Designing a minibinder against a cyanobacterial glucosyl transferase

Target, a glucosyl transferase from Cyanobacteriota: MILTTVGTEPYPFNRLMSWLQVLVNRELIQEELIVQYGSCSVWPESKDCFADIPETELIQLGKDARLIIGHCDPHWLKCFDKTANPYILVPRAQCYKEHIDDRQIELASNLALAGVPIAWSPGDLVRFLHSPRRISRSTLMTVANETVKRSLKKGR

Starting binder: LNDFFSEKDFREAYKELLPVFTEYLGKGKTYEQIKDIVFDRVKKAIAGIPIKTQESIEKHLALYALVVKVIDAVIEYLKSQQ

Computed backbone of the complex, before any changes:
Amino acid sequence: MILTTVGTEPYPFNRLMSWLQVLVNRELIQEELIVQYGSCSVWPESKDCFADIPETELIQLGKDARLIIGHCDPHWLKCFDKTANPYILVPRAQCYKEHIDDRQIELASNLALAGVPIAWSPGDLVRFLHSPRRISRSTLMTVANETVKRSLKKGR
Amino acid sequence: LNDFFSEKDFREAYKELLPVFTEYLGKGKTYEQIKDIVFDRVKKAIAGIPIKTQESIEKHLALYALVVKVIDAVIEYLKSQQ
Repeated sequence: MILTTVGTEPYPFNRLMSWLQVLVNRELIQEELIVQYGSCSVWPESKDCFADIPETELIQLGKDARLIIGHCDPHWLKCFDKTANPYILVPRAQCYKEHIDDRQIELASNLALAGVPIAWSPGDLVRFLHSPRRISRSTLMTVANETVKRSLKKGR
Repeated sequence: LNDFFSEKDFREAYKELLPVFTEYLGKGKTYEQIKDIVFDRVKKAIAGIPIKTQESIEKHLALYALVVKVIDAVIEYLKSQQ
């Protein structure tokens, strides 16, 4: 089972949902999906889907998943880095009205340099689905904290 | 392989990628490191192109499938030369 989570920000991440829908239709994902779609208005065909559930239940789904698809959010990392399961992150972009600014793009760029699988496109997502990987938790948290610190210094 | 790219596209991409692999192998890079370099170049080449419609997603997936197929052919060839 693959878990996809996009958080509950009031900015829809419909672009990722559309990518996943095409991957399912093209049988590039044949595994069962469980989807937290937050404020999205579309989502892929899935075994189960919900806008939101309690965080403890969501973390348990992450522990049961073979692979987790998420967004580039520091709270997301804090929740799901504790699972042993590999993950792929897709950054929200301000130009698509998916976030208030490009802080997820900045975090994604830094995480990619550290070896985190960041999908900038549906092709990247397919590539990482076939070759799951993780980096050390200490490296991940250092990169996430430094990126957030820089964003706060810029007044974001 | 797909509806978006022809055998000519495959041959042209092969001609472009073979020297890239040869150069970076000579610099001591592994095949996996060179794959990452190639996909980084693909990412940069398509930067700024929106990928949110079904057609754009499918065309992009077809491009990635072509690149993977060419990479596999280049690696197979290079391994056969040992």

All structures and outcomes here come from computed predictions, not from measurements of binding.

The first step, L61K on the binder's third helix, was predicted to destabilize the complex severely. Leucine had rested against the target's L23, L28 and P122, whereas the lysine variant could not be placed reliably. Putting a charge into that nonpolar patch was probably costly.

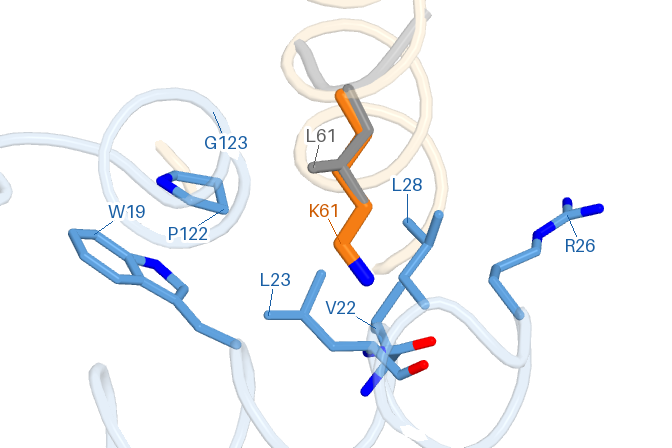
L61K overlaid on the earlier pose near target L23, L28 and P122, with the old side chain gray, the new one orange and target residues blue. Dashes in these pictures mark polar contacts in a single prediction; only those that persist from model to model count as bonds in the text.

Y64W, on the same helix, was expected to enhance affinity greatly and became the best design so far. Tyrosine had touched the target's G123 and hydrogen-bonded to D124, while tryptophan lay across G123, V126 and R127. The binder shifted, giving up contacts with target R15 and W120 and forming salt bridges from its D40 to R127 and its K43 to D124. The gain may have owed as much to this repositioning as to the larger ring.

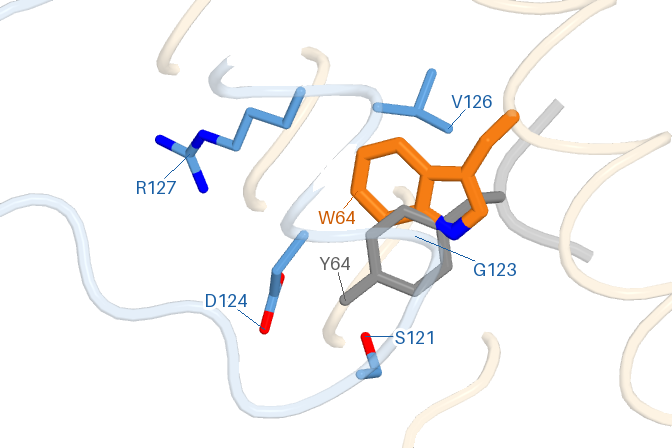
Y64W with target G123, D124, V126 and R127.

With L61H, the predicted effect was strongly negative. The leucine now reached target V22 as well as L23, L28 and P122, and histidine left no dependable binding arrangement. Even a polar ring without a full charge seemed a poor match for this patch.

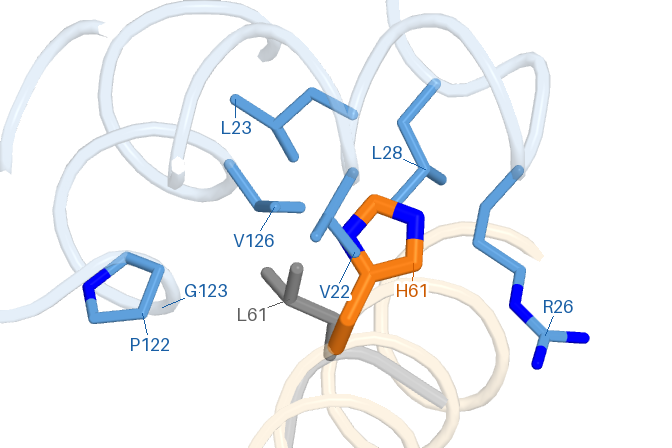
L61H overlaid on the earlier pose, near target V22, L23, L28 and P122.

H60N, also on the third helix, came out about level in the prediction and was not kept. Histidine had contacted target P122 and G123 and hydrogen-bonded to the G123 backbone, while asparagine only grazed them. Either that bond mattered little, or new contacts from binder F4 to R26 and binder E58 to V22 compensated.

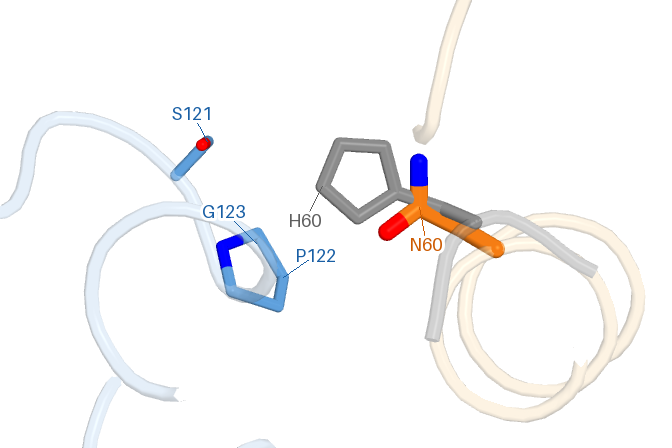
H60N beside target S121, P122 and G123.

I51V, in the loop before the third helix, fell far behind in the prediction. Isoleucine had leaned on target S121 and P122, and with valine the binder's position became uncertain. The extra carbon may have been needed to reach the proline, though these contacts hardly explain so large a drop.

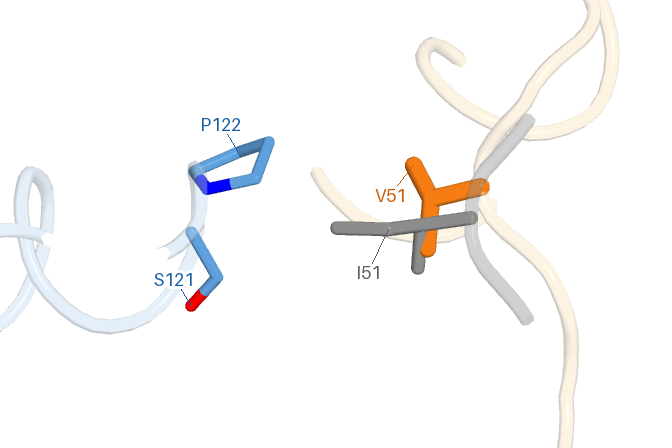
I51V next to target S121 and P122.

E58H, on the third helix, was predicted to stabilize the complex and was carried forward alongside W64. Glutamate's salt bridge with target R26 gave way to a histidine that both hydrogen-bonded to the arginine and lay against it. The binder's L1 and F4 also met target L28, and F4 met R26, although some contacts elsewhere lapsed. A ring can cover an arginine's flat surface, which may have been worth more here than an exposed charge pair.

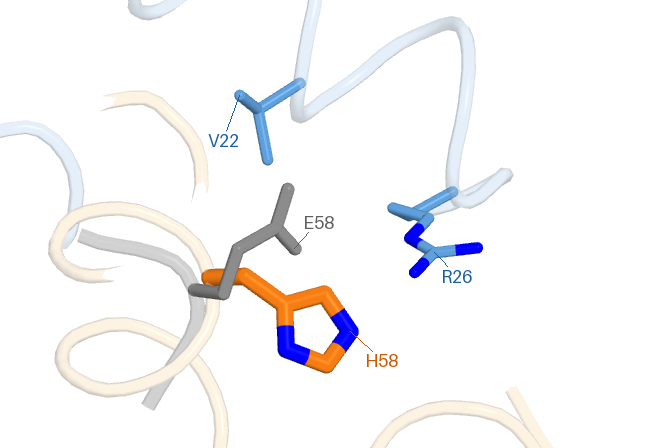
E58H with target V22 and R26.

The next step, L61I, was expected to reduce affinity sharply. Isoleucine kept target L23 and P122 and added V22 and V126, but lost L28. Farther away, binder K35 and F39 let go of H130, and binder I51 left W19. Since the side chain stayed nonpolar, its different branching may have changed how the helix sat in this particular design.

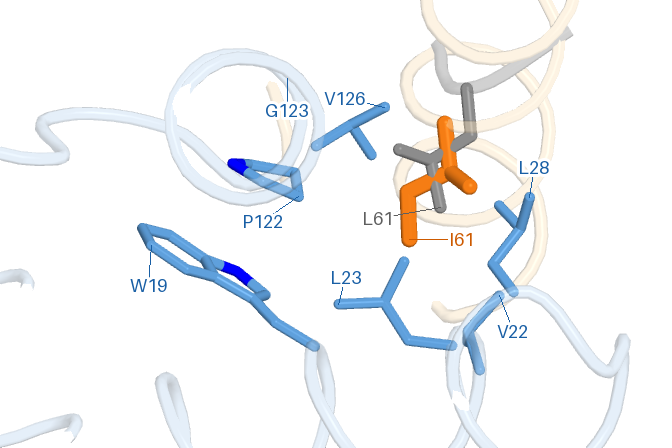
L61I among target V22, L23, L28, P122 and V126.

H58Q came out behind in the prediction. Glutamine still hydrogen-bonded to target R26 and touched V22, but it lacked histidine's packing against the arginine, and binder L1 and F4 lost L28. Together with the glutamate result, this suggested that the ring offered something a flexible polar side chain did not.

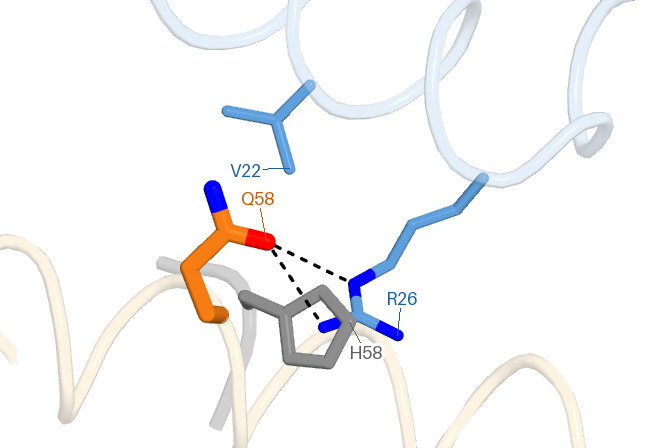
H58Q beside target V22 and R26.

The combination of D3Q, F39I, I57V and V68F had a strongly negative predicted effect. In the best design so far, D3 near the binder's N-terminus paired with target R26, and F39 on the second helix touched R127 and H130. On the third helix, I57 covered S18, W19, V22 and P122, and V68 met V126 and H130. No trustworthy complex emerged for the variant. Lost charge, reduced packing and crowding were all plausible causes, but they could not be separated.

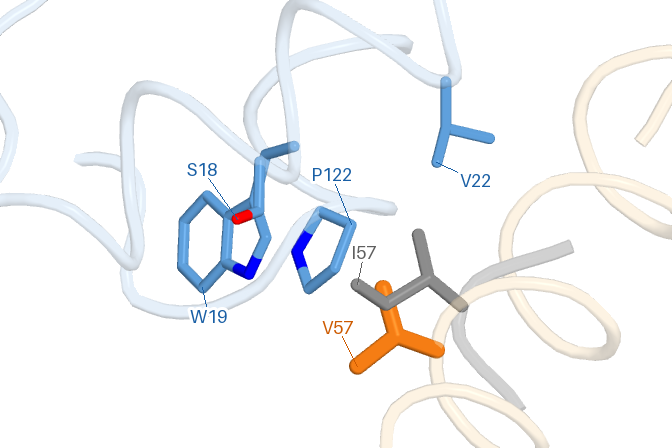
I57V with target S18, W19, V22 and P122.

D3E left predicted affinity essentially unchanged, so aspartate stayed. Glutamate made the same salt bridge with target R26, and binder K35 regained contact with H130. The terminal loop was apparently flexible enough to accommodate either length of acid.

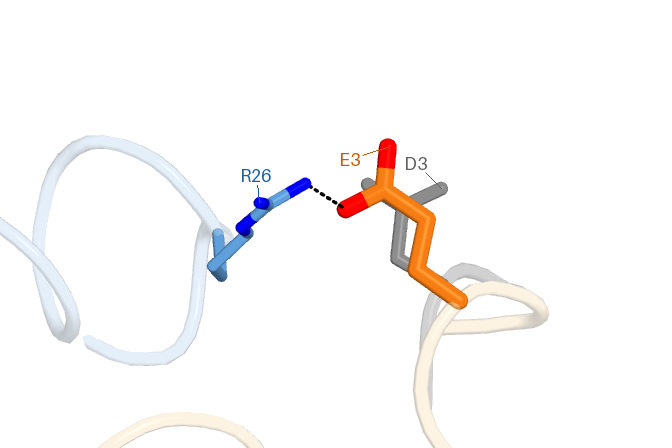
D3E and target R26.

D72T, farther along the third helix, was predicted to weaken the complex substantially. Aspartate had sat against target H130 and hydrogen-bonded to it, while the threonine variant found no convincing placement. Threonine can form hydrogen bonds too, but perhaps lacked the carboxylate's reach or charge.

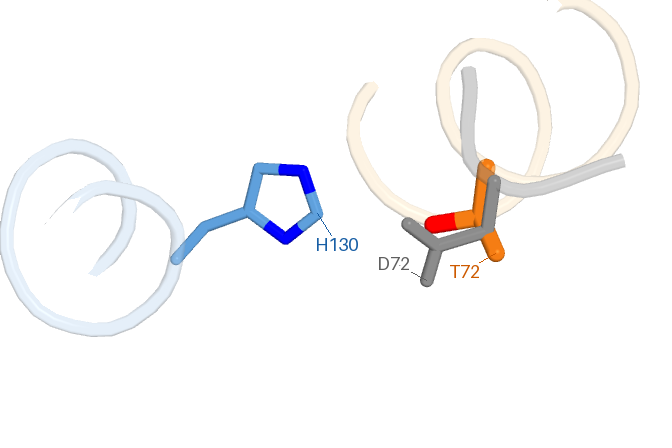
D72T near target H130.

L1Y, F4Y, D40Y and I57A together finished far behind in the prediction. The binder's L1 and F4 had touched target L28, with F4 also against R26. D40 had paired with R127, and I57 had covered the patch around W19 and P122. The variant could not be docked with any certainty. Removing a salt bridge and most of a nonpolar side chain could each have hurt, but no replacement was isolated.

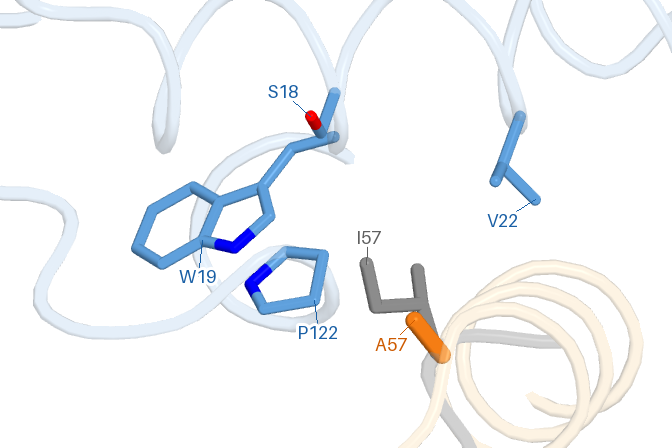
I57A overlaid on the earlier pose, with target S18, W19, V22 and P122.

D72K was expected to reduce affinity by a wide margin. Aspartate's hydrogen bond to target H130 had no clear successor, because the model again failed to settle on a placement. Lysine reversed the charge near a stretch that also carries R127 and R133, so this result and the threonine one both pointed to a preference for an acid.

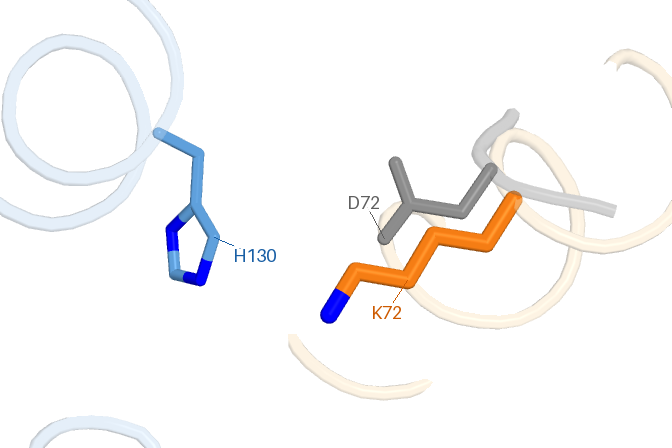
D72K near target H130.

Making F4Y, H60N, L61I and W64Y at once was predicted to stabilize the complex greatly, and this became the best design so far. Binder Y4 stayed against target R26 but lost L28. N60 preserved histidine's contact with P122 and its hydrogen bond to the G123 backbone. I61 lay on V22, L23 and P122, trading L28 for V22, and binder H58 also reached V22. Y64 covered G123, V126 and R127 just as tryptophan had, without returning to the starting tyrosine's bond with D124.

The contacts did not readily explain the size of this gain, and no single replacement could take the credit. Alone, H60N had been neutral and L61I strongly unfavorable, while W64Y undid an earlier improvement. These neighbors on the third helix may have fitted the target as a set, with the best shape at each position depending on the others.

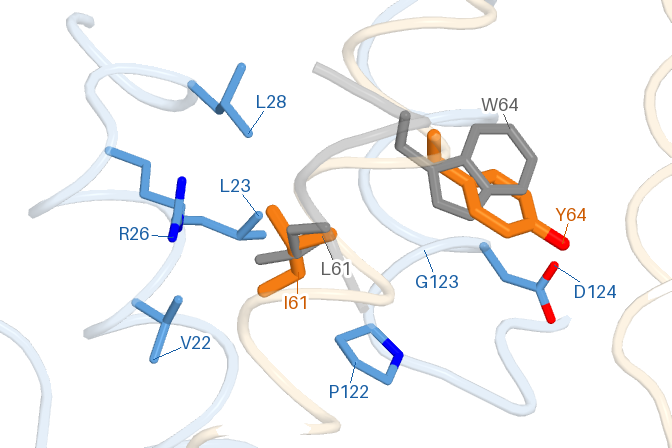
L61I and W64Y with target V22, L23, L28, P122 and G123.

For D3Y, D36W, I51Y and Y64S together, the predicted effect was heavily negative. Y3 made no lasting contact in place of the salt bridge to target R26. On the second helix, W36 touched F128, S131 and R133, but gave up aspartate's bridges to R127 and R133. Y51 spread from P122 to W19 and S121 and hydrogen-bonded to the W120 backbone. S64 hydrogen-bonded to R127 and the G123 backbone where a ring had lain. The bridges from binder D40 and K43 vanished too, so the new contacts probably failed to repay the lost charge pairing.

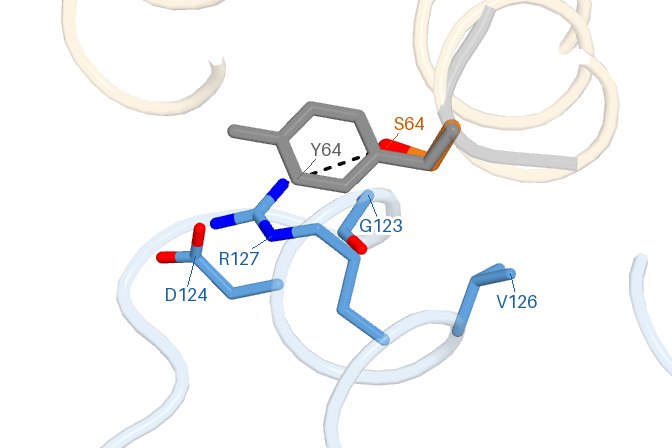
Y64S with target G123, D124, V126 and R127.

I57Q, Y64K, A65L and D72S, all on the third helix, came out far behind in the prediction. Previously, I57 had met target W19 and P122, Y64 had covered G123, V126 and R127, A65 had touched L28, and D72 had bonded to H130. The variant had no credible modelled position. Polar groups on nonpolar surfaces, a lysine near R127, crowding at L28 and the missing acid could all have contributed.

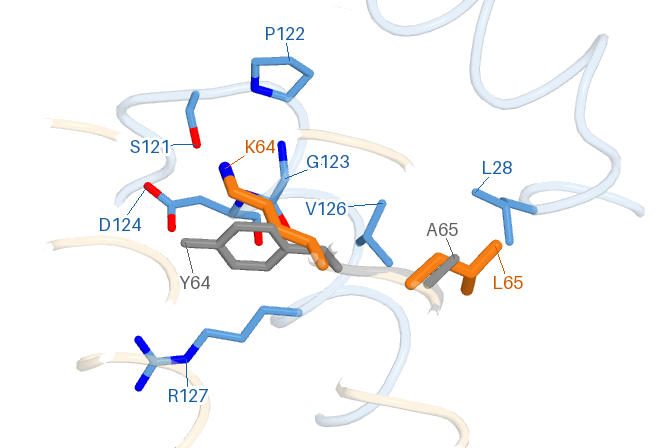
Y64K and A65L overlaid on the earlier pose, near target L28, G123, V126 and R127.

The best design overall carried F4Y, E58H, H60N and L61I, with position 64 back at tyrosine. It came out far ahead of the starting binder in the prediction, with a confidently modelled interface.

Final binder: LNDYFSEKDFREAYKELLPVFTEYLGKGKTYEQIKDIVFDRVKKAIAGIPIKTQESIHKNIALYALVVKVIDAVIEYLKSQQ

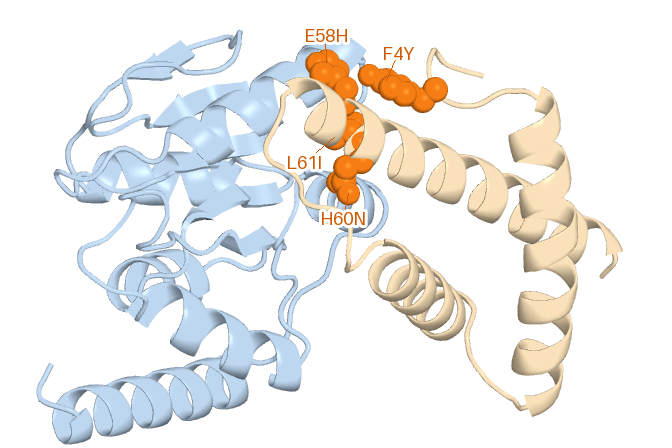
The final complex, with the target pale blue, the binder pale orange and side chains that differ from the start as orange spheres.

For this target, the predictions favor a nonpolar core of binder positions 51, 57 and 61 against target W19, V22, L23 and P122. Isoleucine filled all three in the final design, although the evidence for 57 came only from combined replacements, and the choice of leucine or isoleucine at 61 depended on the rest of the binder. They also favor an aromatic ring at 64 over target G123, V126 and R127, and histidine at 58 against R26. Either histidine or asparagine suited position 60 beside the G123 backbone.

Around that core, the predictions favor aspartate at binder position 72 for target H130, and accept either acid at 3 for R26. The best model also paired binder D36 and D40 with the R127 and R133 region, and binder K43 with D124, though none of those positions was tested alone. They argue against lysine or histidine at 61, shortening 51 to valine, and giving up the acid at 72 or several salt bridges at once.